# Editing a nanobody against DNA protection during starvation protein 2

Target, DNA protection during starvation protein 2 (Terrabacteria group): MPAHEMQGSSHMRCGASSRRKGTIMLNEKLNVLLADWAVAHRKLQNLHWYVKGHAFFQAHVKLEEFYDEANEAVDSVAELILMNGGKPLASMKEYLDASNVVERESDFISVNDAMTQAKADYELILADVKAVKDAADEEGNALVSAAMDDHIAQLSKHLWMLGQSER

Starting nanobody, numbered sequentially along its chain: EVQLVESGGGLVQPGGSLRLSCAASGRTFSDLEMGWFRQAPGKGRELVASIGPEPDDTYYPDSVEGRFTISRDNAKRMVYLQMNSLRAEDTAVYYCAAVFFLEDVPPGIYWGQGTQVTVSS

Backbone model:
Amino acid sequence: MPAHEMQGSSHMRCGASSRRKGTIMLNEKLNVLLADWAVAHRKLQNLHWYVKGHAFFQAHVKLEEFYDEANEAVDSVAELILMNGGKPLASMKEYLDASNVVERESDFISVNDAMTQAKADYELILADVKAVKDAADEEGNALVSAAMDDHIAQLSKHLWMLGQSER
Amino acid sequence: EVQLVESGGGLVQPGGSLRLSCAASGRTFSDLEMGWFRQAPGKGRELVASIGPEPDDTYYPDSVEGRFTISRDNAKRMVYLQMNSLRAEDTAVYYCAAVFFLEDVPPGIYWGQGTQVTVSS
């Protein structure tokens, strides 16, 4: 912005209005992330129950770690929304309506196919996390931005490990 | 059915070694994926090693990698866990496990009765 523009109360009002709209948009993105984690949590446990085939014990245990962590992420994201003055989605119908994670049937799946599905869902959730972080950074929301760094680190480690097992 | 009996547990000092054995009876042993789990008081069961039907198809979590070695002898229907460089946090009941697959149902896991390993000075 050119320096000749006056810094007055109208600019402060515009800045405050933009920040308030940014907070509403941030909470909307957090609710998409929350819904994706909530549906992924159930799907990871479905995968844990239904995997079969080669390397069963490793997959069975790893998928349990995944759904336990997903459940913790649900709580963490919901509480961020509350601290940010929003209303977290809190019912299964709301989660399914908002989520981009696709449920699966209650049926058997090979270890390789289960891990492929987990990887795809984690890639989707990582994109959600990055969108939330970008919105939080634009708003100067250090709490949400720092929380998203934790999600990025966790998901990046899982995606790296899942990429290696495909070999 | 498969029956699993663990042996070889006991008291050992930190830095020491112990070899656990698991005798399997029942179904064809060579087709089974086998594993060793442990459970410390107040905690859930933790996988510490697994081995597929092929002897070189092994897995270890980071907590025991380089210290524990799983092996199998299909002729004797035995699975072994060699535990070296033992630490106090390795204290647990150790369970042998085998997985089997049935059509149209989730996989079943057979568990042994467990053998106590105590690492203490």
């Amino acid at each position: 912005m050119p320096a000749h523009e006056m810094q007055g109360s109208s600019h402060m009002r515009c800045g405050a209005s933009s920040r308030r709209k940014g907070t509403i948009m941030l909470n909307e993105k957090l609710n998409v992330l929350l819904a994706d984690w909530a549906v992924a949590h159930r799907k990871l446990q479905n995968l844990h129950w239904y995997v079969k085939g080669h390397a069963f014990f490793q997959a069975h245990v790893k998928l349990e770690e995944f759904y336990d962590e997903a459940n913790e992420a649900v709580d963490s994201v919901a509480e961020l929304i509350l601290m940010n003055g929003g209303k977290p989605l809190a019912s299964m119908k709301e989660y399914l309506d908002a989520s981009n994670v696709v449920e699966r049937e209650s049926d058997f799946i090979s270890v390789n196919d289960a891990m492929t599905q987990a990887k795809a869902d984690y890639e989707l959730i990582l994109a959600d996390v990055k969108a939330v972080k970008d919105a939080a950074d634009e708003e100067g929301n250090a709490l949400v931005s720092a929380a998203m760094d934790d999600h990025i680190a966790q998901l990046s480690k899982h995606l790296w490990m899942l990429g290696q097992s495909e070999r | 059915e498969v029956q699993l009996v663990e042996s070889g547990g006991g008291l050992v000092q930190p830095g020491g070694s112990l070899r656990l054995s698991c005798a399997a009876s029942g179904r064809t042993f060579s087709d089974l994926e086998m594993g060793w789990f442990r459970q410390a008081p107040g905690k859930g069961r933790e996988l510490v090693a697994s081995i597929g039907p092929e002897p070189d198809d092994t897995y270890y979590p980071d907590s025991v990698e380089g210290r524990f070695t799983i092996s199998r002898d299909n002729a004797k229907r035995m699975v072994y866990l060699q535990m070296n460089s033992l630490r106090a946090e390795d204290t647990a009941v150790y369970y042998c496990a085998a997985v089997f697959f049935l059509e149209d149902v989730p996989p079943g896991i057979y568990w042994g009765q467990g053998t106590q390993v105590t690492v203490s000075s």

All structures and binding outcomes here are computer predictions, not measurements.

## Around the target's Phe57

Q: Do M34Y and A97F cost us anything in binding?

A: Yes, much predicted binding is lost. The binder's Ala97 sits against target Phe57, which binder Met34 only grazes, and the edited design cannot be placed reliably. Two new rings may crowd the space Phe57 needs. The starting design remains the running best.

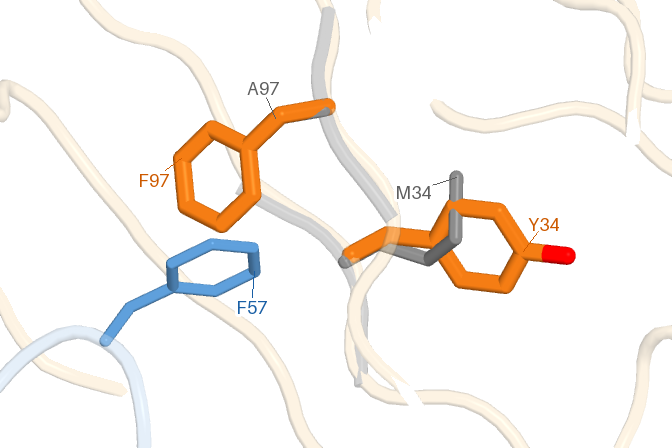
A97F and M34Y near target Phe57, laid onto the earlier pose, with old side chains gray, new ones orange and target residues blue. Only one of the repeated predictions is pictured each time, with dashes for its possible hydrogen bonds; a bond that most other predictions lack is treated as absent in the text.

Q: Would E33L, G35F, S50D and P107L be worth keeping?

A: No, predicted binding declines steeply, and no dependable pose emerges. Glu33, in the binder's CDR1, hydrogen-bonds to the backbone of target Ala55, Phe56 and Phe57, which a leucine side chain cannot do. The other edits put bulk and charge beside Phe57 and remove a proline touching target Lys52 and Phe56, so any could contribute.

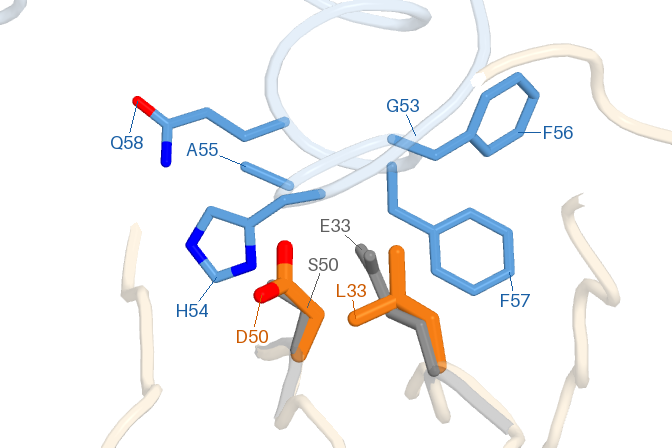
E33L and S50D laid onto the earlier pose, beside target residues Gly53 to Gln58.

Q: Is the binder worse after A97M and V99Y than the running best?

A: Yes, it is predicted to bind far worse. Both original CDR3 residues touch target Phe57, and the binder's Val99 also meets target Phe56. With both enlarged, the placement becomes uncertain, again suggesting limited room around these rings.

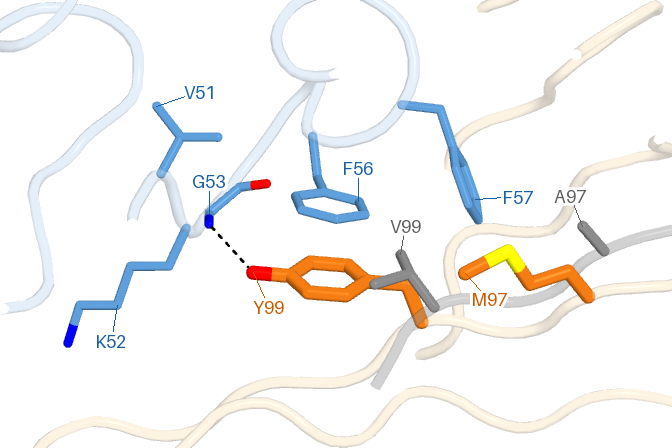
V99Y and A97M with target Lys52, Phe56 and Phe57.

## CDR2, CDR3 and the target's Lys52 loop

Q: Should we prioritize M34L with P107V when choosing binders to make?

A: Yes, predicted binding rises, and this becomes the running best. The binder's Leu34 grazes target Phe57 as methionine did, while Val107 loses proline's contacts with target Lys52 and Phe56. Nearby, binder Asp104 gains a backbone-to-backbone hydrogen bond with target Gly53 and binder Val105 meets target Phe108, although binder Phe101 leaves Lys52. Removing a rigid proline may let CDR3 resettle, but neither edit is tested alone.

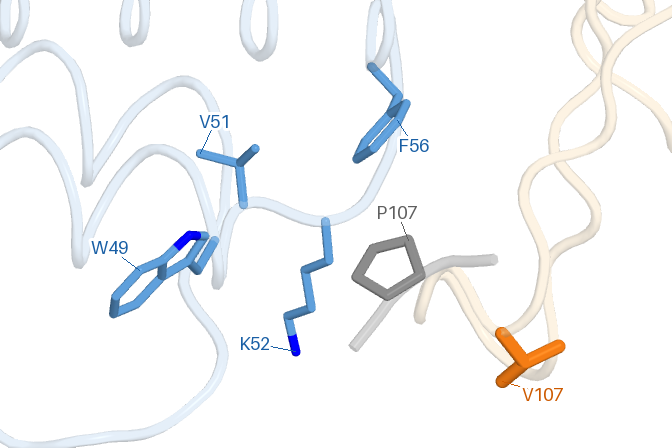
P107V with target Trp49, Val51, Lys52 and Phe56.

Q: Is the design with S50R and Y59F a poorer binder than the running best?

A: Yes, far poorer in the prediction. In the binder's CDR2, Ser50 touches target Phe57 and Tyr59 lies against target Gln58. No trustworthy pose survives the edits. A long, charged arginine may not fit where serine does, though losing tyrosine's hydroxyl could also matter.

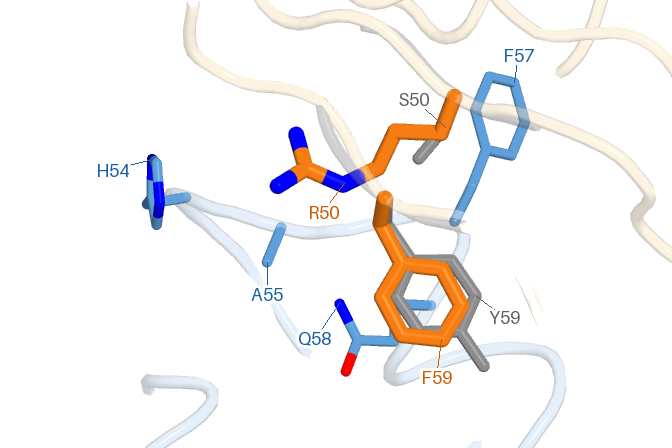
S50R and Y59F laid onto the earlier pose, near target His54, Ala55, Phe57 and Gln58.

Q: Do D57Y, A98I, V99W and D104S cost us binding?

A: Yes, the predicted loss is large, and the complex is left unresolved. The binder's Asp57 had hydrogen-bonded to target His54, while its Ala98 and Val99 border target Phe57, where extra bulk may clash. Binder Asp104 bonds to target Gly53 through backbone atoms, which serine retains, making that edit a less obvious culprit.

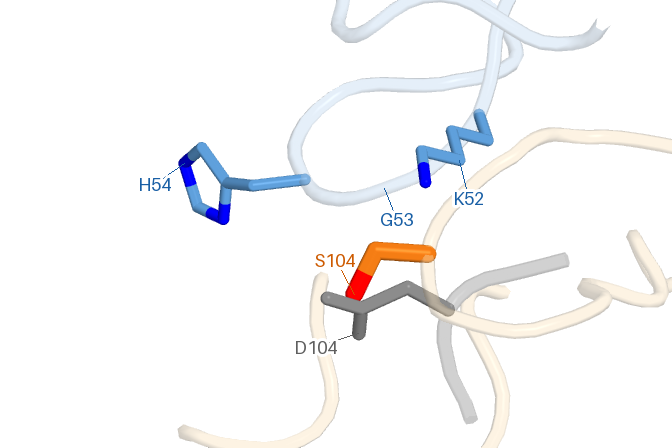
D104S laid onto the earlier pose, beside target Lys52, Gly53 and His54.

## The target's Phe56, Phe57 and Phe108

Q: If we adopted G35P and I109V, would they be worth keeping?

A: No, modelled binding declines. The binder's Gly35 had skimmed target Phe57, and its Ile109 had rested on target Phe56. The nanobody now docks differently, with its Pro35 against target Ile24 and its Val109 lacking a steady partner. Proline may distort the strand beneath Phe57, and valine has less reach than isoleucine.

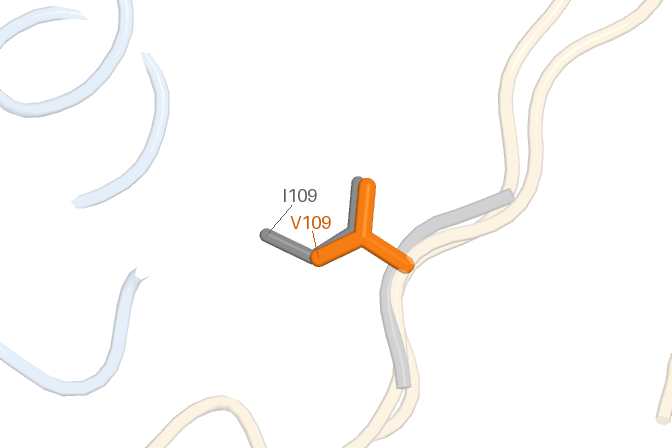
I109V with the old binder laid onto the new pose, and no target residue near enough to draw.

Q: Is the binder worse after F101D and P106L?

A: Yes, its computed binding is far worse. The binder's Phe101 touches target Phe56, and its Pro106 nestles among target Lys52, Phe56 and Phe108. The edited design finds no reliable placement. Lost packing or an altered CDR3 shape could explain this, but the pair does not reveal which edit is responsible.

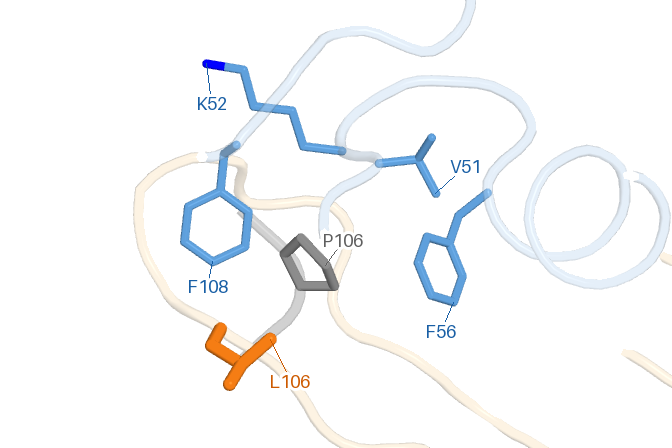
P106L laid onto the earlier pose, among target Val51, Lys52, Phe56 and Phe108.

Q: Should A97Y with I109F get priority?

A: No, predicted binding falls. The binder's Ala97 and Ile109 had met target Phe57 and Phe56 respectively. In a different pose, its Tyr97 leans on target Ile24 and its Phe109 just brushes target Lys87. The added rings apparently cannot be accommodated at the original site.

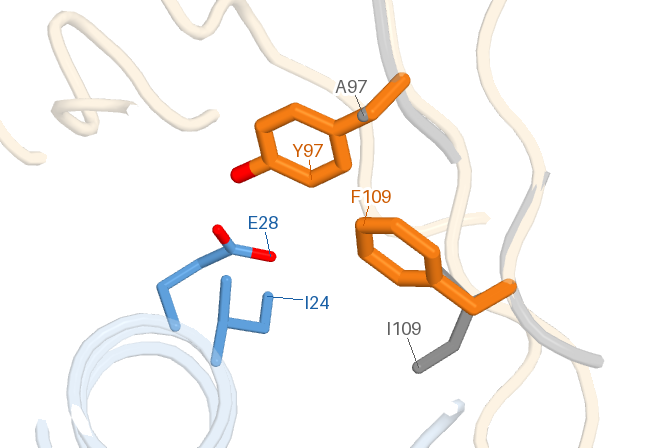
I109F and A97Y near target Ile24 and Glu28, with the old binder laid onto the new pose.

Q: Do Y59K and I109V make a poorer binder than the running best?

A: Yes, it is expected to be much poorer. The binder's Tyr59 lies against target Gln58 and its Ile109 against target Phe56, but their replacements cannot be located with confidence. A flexible lysine and a shorter valine probably offer less packing surface.

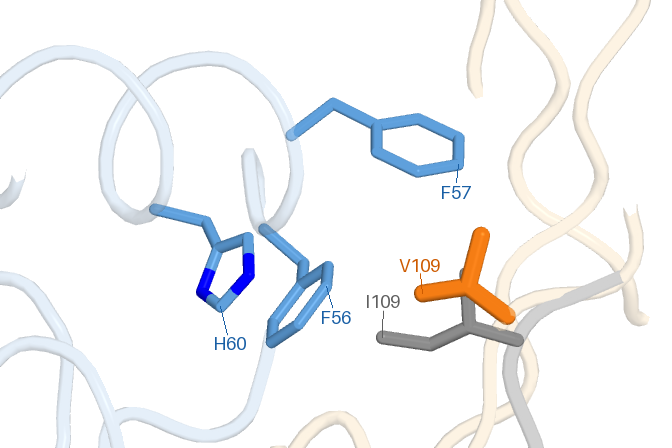
I109V laid onto the earlier pose, near target Phe56, Phe57 and His60.

Q: Is there a binding cost to G35A, A97D, A98R and V105D?

A: Yes, a large predicted one, with no convincing pose. Binder positions 35, 97 and 98 border target Phe57, and binder Val105 touches target Phe108. Charged groups are costly to strip of water, so placing them beside these nonpolar rings is a plausible cause.

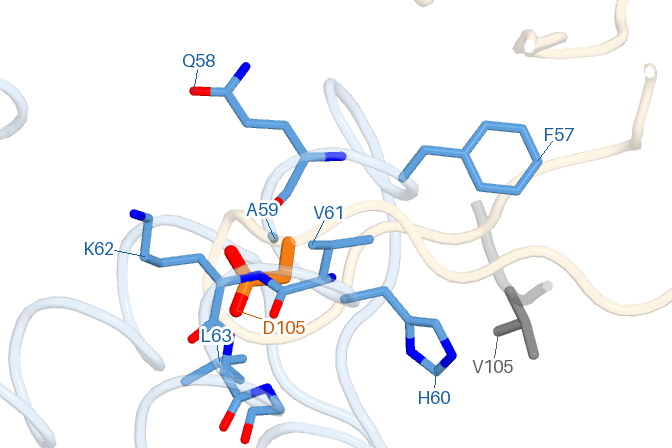
V105D laid onto the earlier pose, with target residues Phe57 to Glu64.

## CDR3 beside the target's Lys52 and Gly53

Q: Would E54D, V99A, F101D and L102P be worth keeping?

A: Yes, predicted binding improves greatly, and all four join the running best. The binder's Asp101 trades phenylalanine's contact with target Phe56 for a salt bridge to target Lys52 and a hydrogen bond to the backbone of target Gly53. Binder Leu102 had no steady contact, but the backbone of Pro102 hydrogen-bonds to Lys52, as does that of binder Val105. The lysine's positive charge thus has several polar partners.

The binder's smaller Ala99 still touches target Phe56 and Phe57, and its Val107 now reaches Lys52 and Phe56. In exchange, binder Asp104 leaves target Gly53 and binder Val105 leaves target Phe108. Binder position 54 makes no lasting contact before or after. Since F101D also appeared in a losing design with P106L, any benefit seems to depend on the surrounding loop.

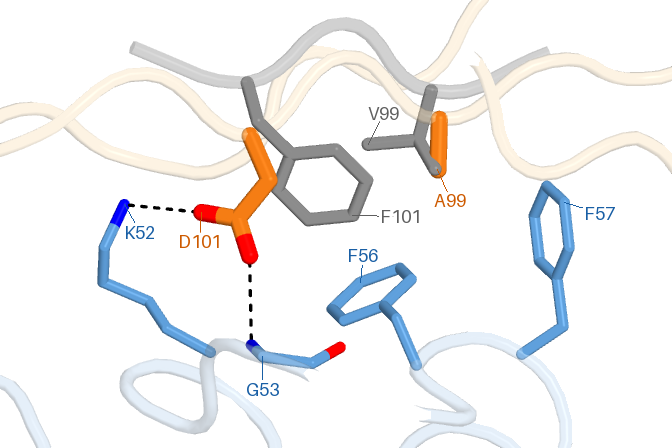
F101D and V99A with target Lys52, Gly53, Phe56 and Phe57.

Q: Is the binder worse after L34S, D57K, A99Y and D101P?

A: Yes, it is modelled as far worse. The binder's Pro101 loses aspartate's bonds to target Lys52 and Gly53, and both backbone bonds to Lys52 disappear. Binder Lys57 loses the hydrogen bond to target His54, while binder Ser34 still skims target Phe57. The binder's Tyr99 keeps alanine's contacts and also touches Lys52, but added packing apparently cannot replace the polar network.

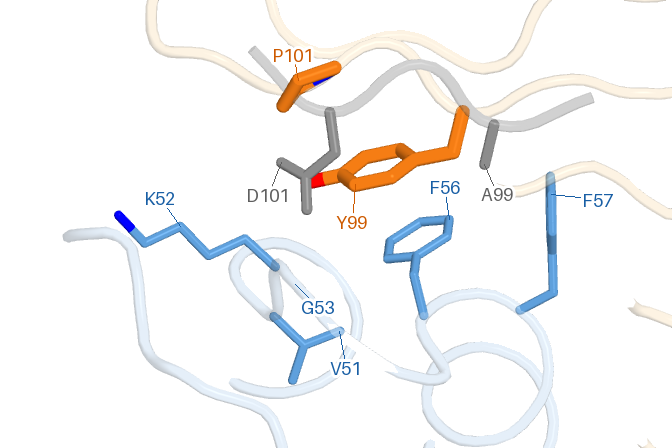
A99Y and D101P with target Lys52, Gly53, Phe56 and Phe57.

## Across the three CDRs

Q: Should we prioritize E33P with G35Y?

A: No, predicted binding falls sharply, leaving the pose in doubt. Proline cannot reproduce binder Glu33's hydrogen bonds to the backbone of target Phe56 and Phe57. Tyrosine may also overfill the space that binder Gly35 leaves beside Phe57.

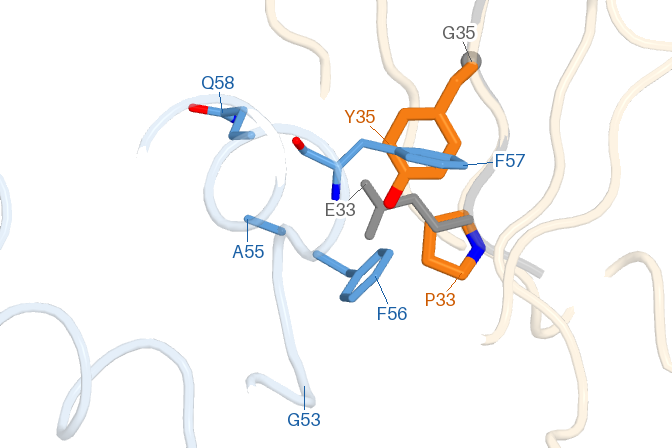
E33P and G35Y laid onto the earlier pose, near target Ala55, Phe56 and Phe57.

Q: Is the design with Y59M and P102W a poorer binder?

A: Yes, far poorer by prediction, and its placement is unclear. The binder loses the ring that rests on target Gln58 and the proline whose backbone bonds to target Lys52. That proline may help hold CDR3 in shape for bonding.

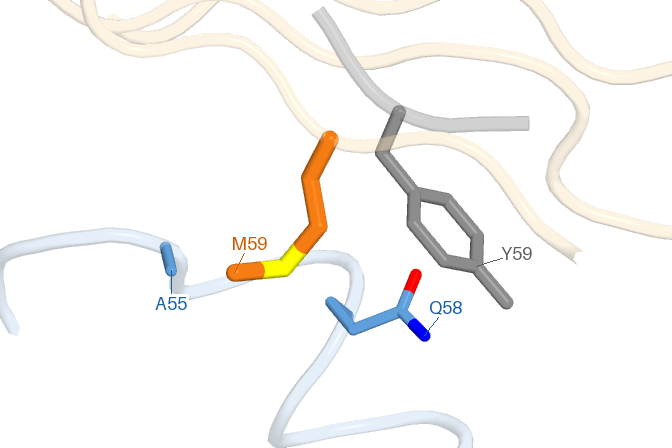
Y59M with target Ala55 and Gln58.

Q: Do V105W and V107M cost us anything in binding?

A: Yes, computed binding drops greatly. The binder's Val105 had bonded to target Lys52 through its backbone, and its Val107 had touched target Lys52 and Phe56. Neither larger replacement holds a contact, and binder Glu33 loses its bonds to the target backbone. Binder Glu103 gains a salt bridge to Lys52, and binder Pro102 meets target Lys52 and Phe108, apparently without compensating.

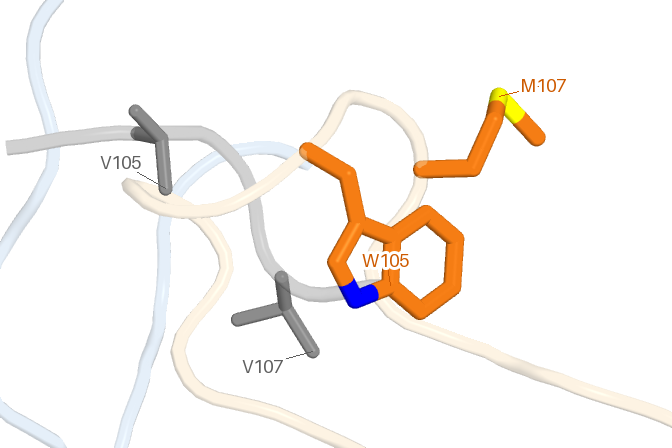
V107M and V105W with the old binder laid onto the new pose, and no target residue near enough to draw.

## The whole interface

The best design carries M34L, E54D, V99A, F101D, L102P and P107V. It is predicted to bind far better than the start, with moderate confidence in its interface.

Final sequence: EVQLVESGGGLVQPGGSLRLSCAASGRTFSDLELGWFRQAPGKGRELVASIGPDPDDTYYPDSVEGRFTISRDNAKRMVYLQMNSLRAEDTAVYYCAAAFDPEDVPVGIYWGQGTQVTVSS

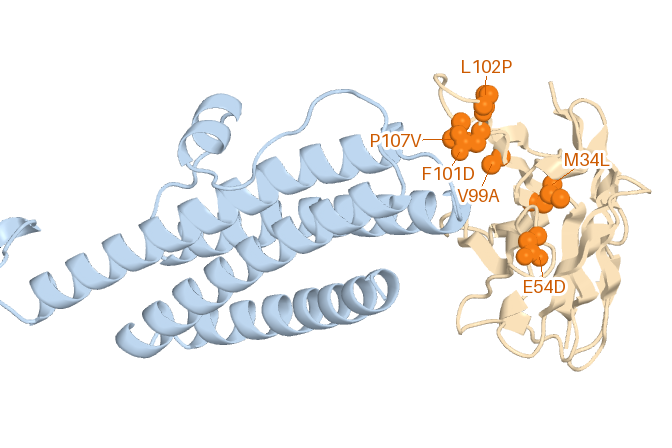
The final complex, target pale blue and binder pale orange, with side chains that differ from the start as orange spheres.

Because edits always came in groups, preferences at single positions are inferences. The predictions favor a hollow for target Phe57, formed by the binder's small Gly35, Ser50, Ala97 and Ala99 and walled by its hydrophobic framework residues Phe37 and Leu47. Every design adding bulk or charge at those small positions fares worse.

Around that hollow, they favor well-placed carboxylates on the binder: Glu33 for the target backbone at Phe56 and Phe57, Asp57 for target His54, and Asp101 for target Lys52 and Gly53. The backbones of binder Pro102 and Val105 complete the grip on Lys52.

At the rim, they favor the binder's aromatic Tyr59 against target Gln58, its Pro106 against target Phe108, and its aliphatic Val107 and Ile109 against target Phe56. They argue against filling the hollow, removing those carboxylates, trimming the rim or enlarging the CDR3 valines.